# A nanobody against redox-active disulfide protein 1

The surface this nanobody covered on redox-active disulfide protein 1, from Ferroglobus placidus, was a helix and the loops on either side of it. The helix offered a leucine and a methionine among charged neighbors, and the loop after it was rich in glycine.

The target sequence: MKFLMNNKSIFTDFDKTDKMLYIPPLEVKMEVRKMVVIKLLTSPTCPYCPRAREVLRKFAQERDDVIVVELSVTTEEGLKEAMKYGISGVPAIIINDRYVLLGVPRIEELRRLVEEAKGVIA

The starting nanobody: QVQLQESGGGLVQAGGSLRLSCAASGSISSSDFMGWYRQAPGKEREFVAAITYGGTTAYADSVKGRFTISRDNAKNTVYLQMNSLKPEDTAVYYCAVIVFGVNGGLYWGQGTQVTVSS

Backbone model:
Amino acid sequence: MKFLMNNKSIFTDFDKTDKMLYIPPLEVKMEVRKMVVIKLLTSPTCPYCPRAREVLRKFAQERDDVIVVELSVTTEEGLKEAMKYGISGVPAIIINDRYVLLGVPRIEELRRLVEEAKGVIA
Amino acid sequence: QVQLQESGGGLVQAGGSLRLSCAASGSISSSDFMGWYRQAPGKEREFVAAITYGGTTAYADSVKGRFTISRDNAKNTVYLQMNSLKPEDTAVYYCAVIVFGVNGGLYWGQGTQVTVSS
Repeated sequence: MKFLMNNKSIFTDFDKTDKMLYIPPLEVKMEVRKMVVIKLLTSPTCPYCPRAREVLRKFAQERDDVIVVELSVTTEEGLKEAMKYGISGVPAIIINDRYVLLGVPRIEELRRLVEEAKGVIA
Repeated sequence: QVQLQESGGGLVQAGGSLRLSCAASGSISSSDFMGWYRQAPGKEREFVAAITYGGTTAYADSVKGRFTISRDNAKNTVYLQMNSLKPEDTAVYYCAVIVFGVNGGLYWGQGTQVTVSS
């Protein structure tokens, strides 16, 4: 897994690259205003979470405006997110801290909500 | 089914402490989370703290460092130790159980009033 690919490096490996990769200064600063953050809530025993992960991986590969972060509900951060949104089922998908999808998402639904999220100024 | 009974609320001066308790009757799975929410007059109910069966905790930013959640799995009881209380902590505090699963949901108690005077 290479660090320099946009959203593809978030899921797996980011700590081994501090001096091995060319990283243009502008990429380090990232355009956070235009990025949509998708949080995937999972649990260790969730049977449908691998499929949701694959859908989100494929979705993120086709674009450069999405960051996917996976959070287990057994961690402090994942538990906080689940409780904040009253989420009692996994997989759950939180888009830009605004939209919540339960279950394995459809790519068409992801496209629609990401475009809505980009059009809404919080 | 799960029934929740909160206790320990009351009136306290700013800077003081209270300890809330919530006993759950019924079956609590090792995959179920327990926690506390609160609702001030005219506001939406908000998350305060949660704890998993295994002891992982999470806190709202507004209470982190002042509140401590713990649980006694043998008694199906969750506690909220509230220190350094502020008038802004005034609310009805609700015990909650999150049942994860296909038919999961949130179960609420009746709530206990906490009033922090200046």

Every structure and binding outcome here was computed, not measured. Residues are numbered sequentially along each chain, rather than by an antibody scheme. Each round altered the best design so far, called the parent sequence.

## CDR2 and the target helix

Round 1 tried T52P, and the prediction was that the target would be held more weakly. The binder's T52 had rested against target L79, but with proline there was no reliable bound arrangement. Proline restricts the backbone and removes its amide hydrogen, which may have distorted CDR2.

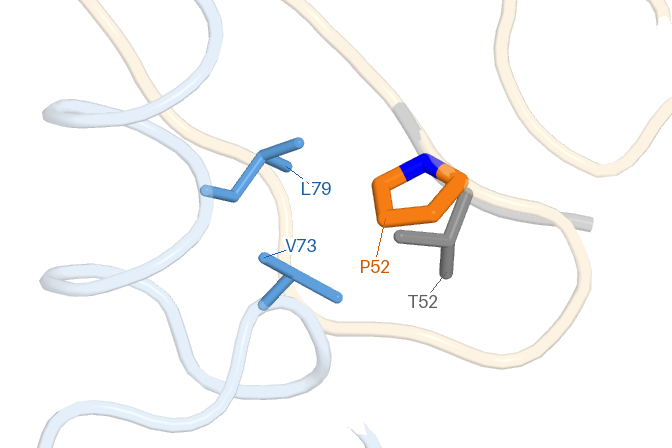
T52P laid onto the parent's pose, with the old side chain in gray, the new one in orange and target V73 and L79 in blue. Only one of the repeated predictions is pictured each time, with dashes for its possible hydrogen bonds; some don't hold up in repeat predictions, and the text doesn't count them.

In round 2, A50I made the nanobody a worse predicted binder. Its A50 had fitted against target L79 and M83, and the variant could not be placed with confidence. Isoleucine suits such greasy neighbors chemically, so the likely problem was its size.

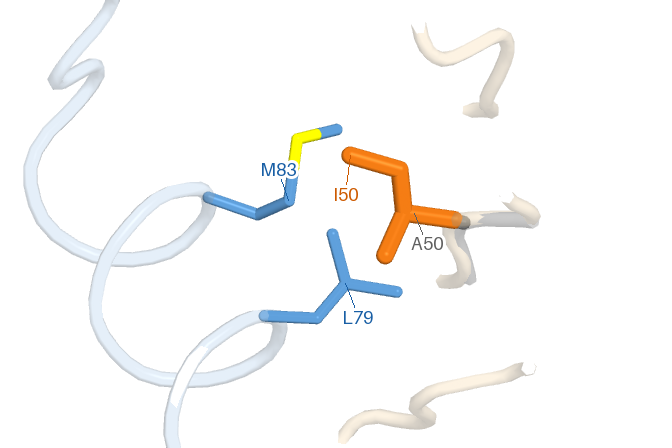
A50I overlaid on the parent's pose, beside target L79 and M83.

Round 3 evaluated A58W, and the computed effect on binding was unfavorable. The binder's A58 had nestled against target L79 and K80. Tryptophan left the complex uncertain, perhaps because its double ring could not fit where a methyl group had been.

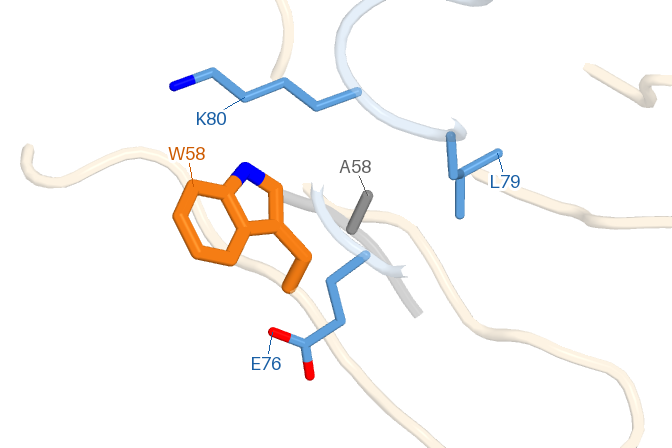
A58W with target E76, L79 and K80.

Round 4 combined A50I with Y59L, and honestly, the mutant looked like a step backward in the predictions. The binder's Y59 had only grazed target K80, while A50 had met target L79 and M83. No convincing complex emerged, but A50I had done that alone, so little could be learned about Y59L.

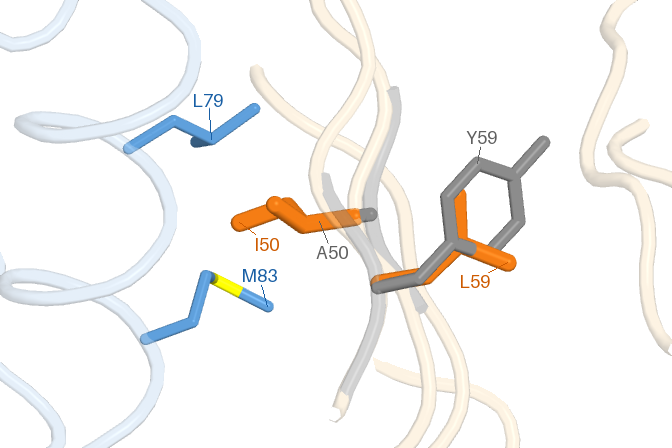
A50I and Y59L laid onto the parent's pose, near target L79 and M83.

## CDR1, CDR3 and the hydrophobic patch

With F33E included in round 5, the binder was expected to underperform the parent sequence. Its F33, in CDR1, had covered target V73 and L79, and glutamate gave no dependable placement. A charge beside these nonpolar residues would probably lose water without gaining a partner.

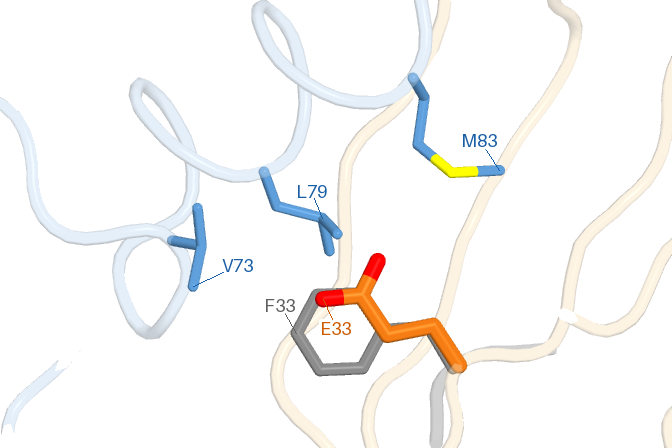
F33E overlaid on the parent's pose, with target V73, L79 and M83.

Round 6 introduced I98D, with a weaker hold on the target predicted. The binder's I98, in CDR3, had leaned on target M83 and S88. With aspartate the binding mode was unresolved, plausibly because a short, charged side chain made a poor neighbor for methionine.

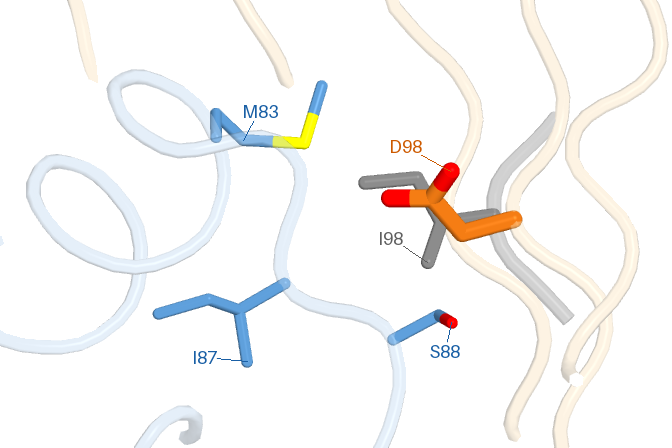
I98D laid onto the parent's pose, next to target M83, I87 and S88.

## The end of the helix and the glycine-rich loop

In round 7, L106Y made the nanobody bind far better, according to the prediction. Its L106, in CDR3, had scarcely reached target G86. Tyrosine lay against target G86 and S88 and hydrogen-bonded to the backbone of I87. Glycine leaves a loop's backbone accessible, which probably suited a flat ring tipped with a hydroxyl. L106Y was carried forward.

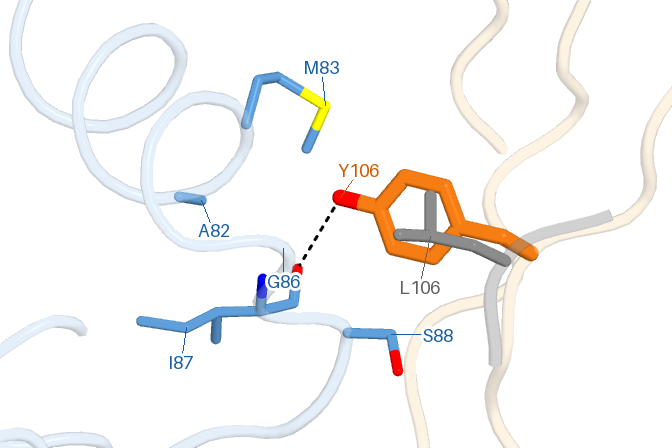
L106Y with target A82, M83, G86, I87 and S88.

Round 8 evaluated F100L with Y106K, and the call on predicted binding was unfavorable. The binder's F100, also in CDR3, had touched target V73, M83 and the whole stretch from I87 to V90, whereas leucine reached only S88. Lysine kept only target G86, and the binder's G101 and G105 lost their backbone hydrogen bonds to target S88. Either missing ring could have been responsible.

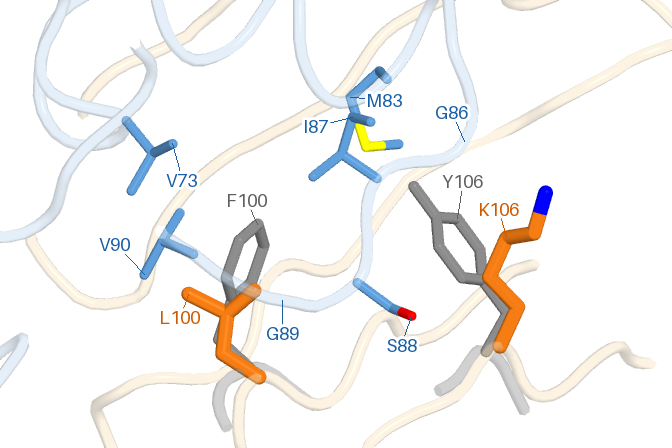
F100L and Y106K with target V73, M83 and G86 through V90.

Round 9 paired A50G in CDR2 with G105A in CDR3, and the modelled mutant looked like an improvement. G50 largely withdrew from target L79 and M83, and A105 gave up the backbone hydrogen bond to target S88. The binder's G104 now bonded to that serine instead, while Y106 gained packing against target I87 and a hydrogen bond to the backbone of A82. CDR3 may have settled more snugly, though neither change could be credited alone. Both entered the parent sequence.

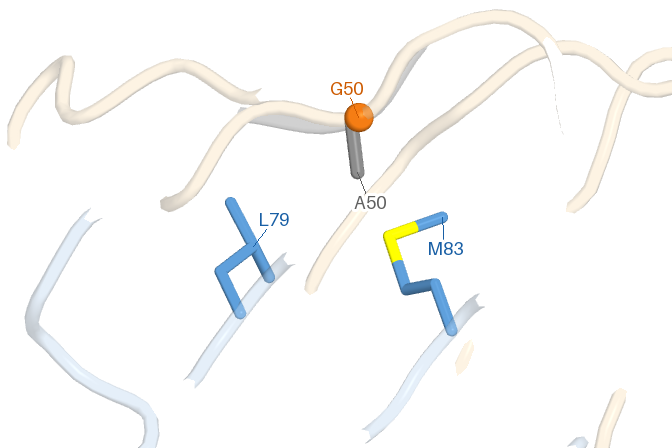
A50G beside target L79 and M83.

Carrying G104N in round 10, the binder was predicted to fall behind the parent sequence. The backbone hydrogen bond from its G104 to target S88 gave way to a faint contact, and its Y106 lost the bond to target A82. Glycine may have allowed a CDR3 shape that asparagine adopted less easily.

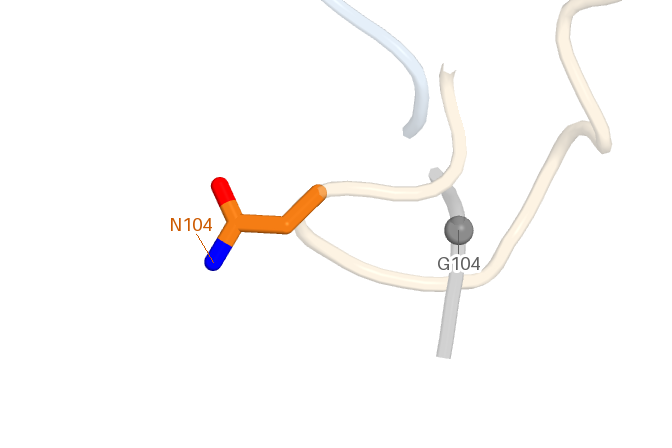
G104N, with the parent laid onto the new pose and no target residue close enough to draw.

Round 11 tried V102Y, and the target was expected to be held about equally tightly. The binder's V102, in CDR3, had made no consistent contact, while tyrosine reached target Y48. Elsewhere, the binder's T56 lost its hydrogen bond to the backbone of target T74, so gain and loss may have cancelled. The change was not kept.

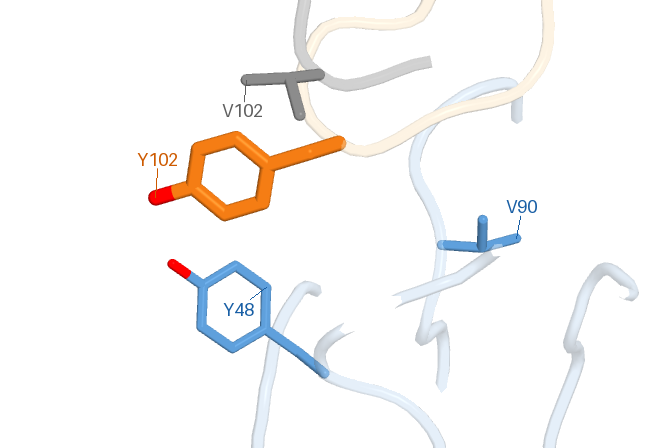
V102Y with target Y48 and V90.

In round 12, F100N made predicted binding far worse. The binder's F100 had spanned target V73, S88, G89 and V90, but asparagine merely brushed S88, and the bond from binder Y106 to target A82 disappeared. Together with the earlier leucine's reduced reach, this suggested that the site needed a broad hydrophobic side chain.

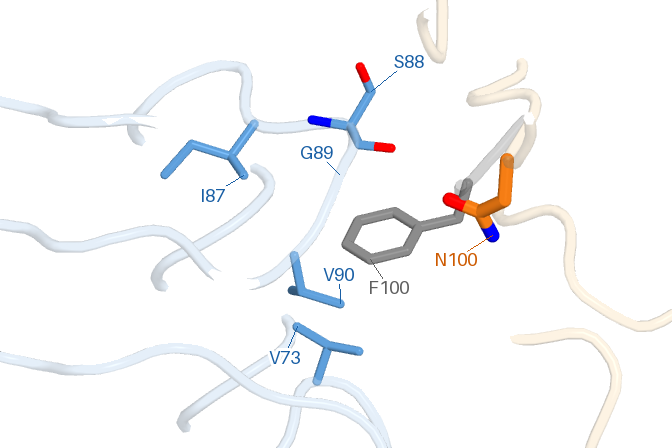
F100N with target V73 and I87 through V90.

Round 13 evaluated Y106I, and the computed verdict on binding was unfavorable. Tyrosine had covered target G86, I87 and S88 and bonded to the backbones of A82 and I87. Isoleucine retained only G86, and the binder's G104 lost its bond to target S88. As with the original leucine, hydrophobicity alone seemed insufficient here.

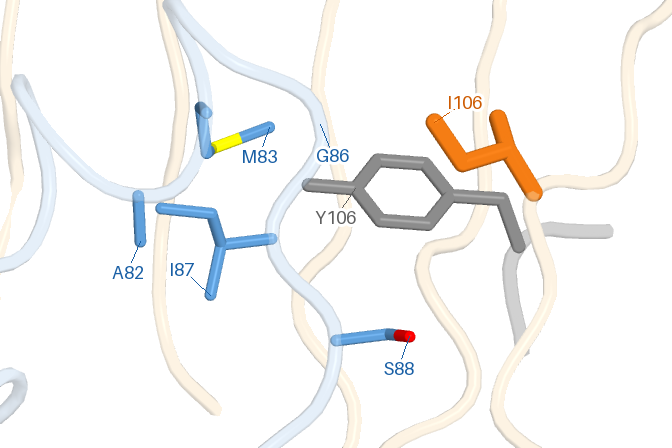
Y106I near target A82, M83, G86, I87 and S88.

## Around target L79 and M83

Round 14 brought G50Q, which frankly looked like a large step backward in the modelling. The binder's G50 had only skimmed target L79 and M83, and glutamine yielded no trustworthy complex. Polar and nonpolar enlargements had now both fared badly, pointing to a shortage of room.

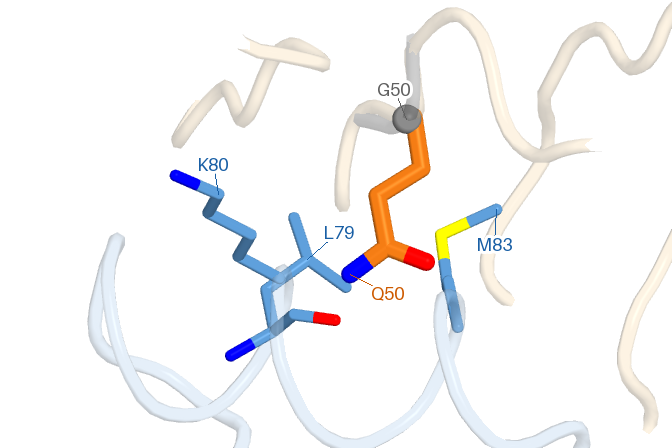
G50Q overlaid on the parent's pose, with target L79, K80 and M83.

With I98H and Y106M together in round 15, the binder was expected to trail the parent sequence. Its I98 had contacted target S88, whereas histidine met M83 and G86 and bonded to the backbone of I87. Methionine kept only target G86, losing both of tyrosine's hydrogen bonds, and the bond to target S88 moved from binder G104 to A105. Losing tyrosine was a plausible cause, but histidine was never tried alone.

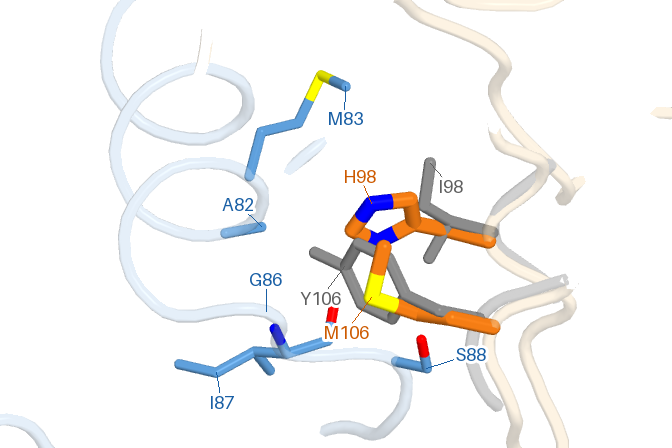
I98H and Y106M, with the parent laid onto the new pose, near target A82, M83 and G86 through S88.

Round 16 introduced F33T, and the prediction was a tighter hold on the target. The binder's F33 had pressed on target V73 and L79, while threonine only lightly met L79 and M83. The binder's F100 traded target G89 and V90 for L79 and A82, its G101 gained a backbone-to-backbone hydrogen bond with target V90, and its T52 left target L79. A smaller residue may have made room for F100 without bringing glutamate's charge. F33T was kept.

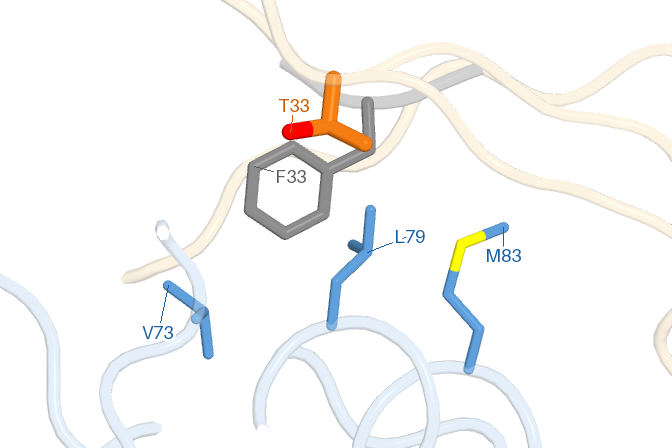
F33T with target V73, L79 and M83.

## The whole interface

The best design carried F33T, A50G, G105A and L106Y. It had a confidently modelled interface and was predicted to bind far better than the starting nanobody.

Its sequence: QVQLQESGGGLVQAGGSLRLSCAASGSISSSDTMGWYRQAPGKEREFVAGITYGGTTAYADSVKGRFTISRDNAKNTVYLQMNSLKPEDTAVYYCAVIVFGVNGAYYWGQGTQVTVSS

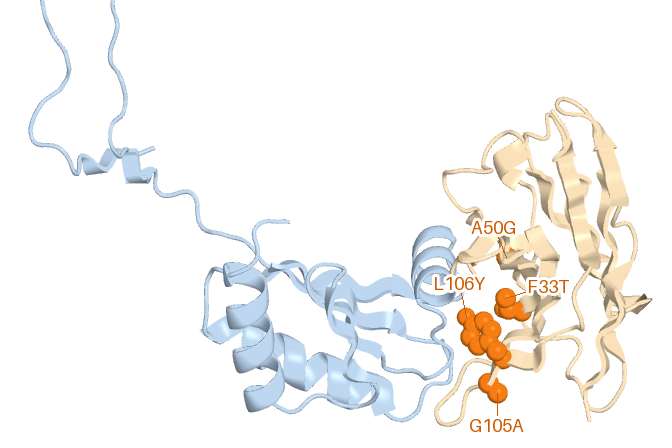
The final complex, with the target in pale blue, the binder in pale orange and side chains that differ from the start as orange spheres.

The predictions favored two aromatic anchors in the binder's CDR3: phenylalanine at 100 against target V73, L79, A82 and S88, and tyrosine at 106 lying along the glycine-rich loop and bonding to the backbone of target I87. Between them, the backbones of binder G101, G104 and A105 all bonded to target S88.

Unchanged residues completed the modelled interface. The binder's Y37, F47 and I98 surrounded target M83, its T56 bonded to the backbone of target T74, and its D61 and K64 formed salt bridges with target K80 and E76, respectively.

Facing the helix, the predictions preferred small, uncharged binder residues: threonine at 33, glycine or alanine at 50 and alanine at 58. They argued against bulk at 50 or 58, negative charge at 33 or 98, proline at 52, asparagine in place of G104, and giving up either aromatic anchor.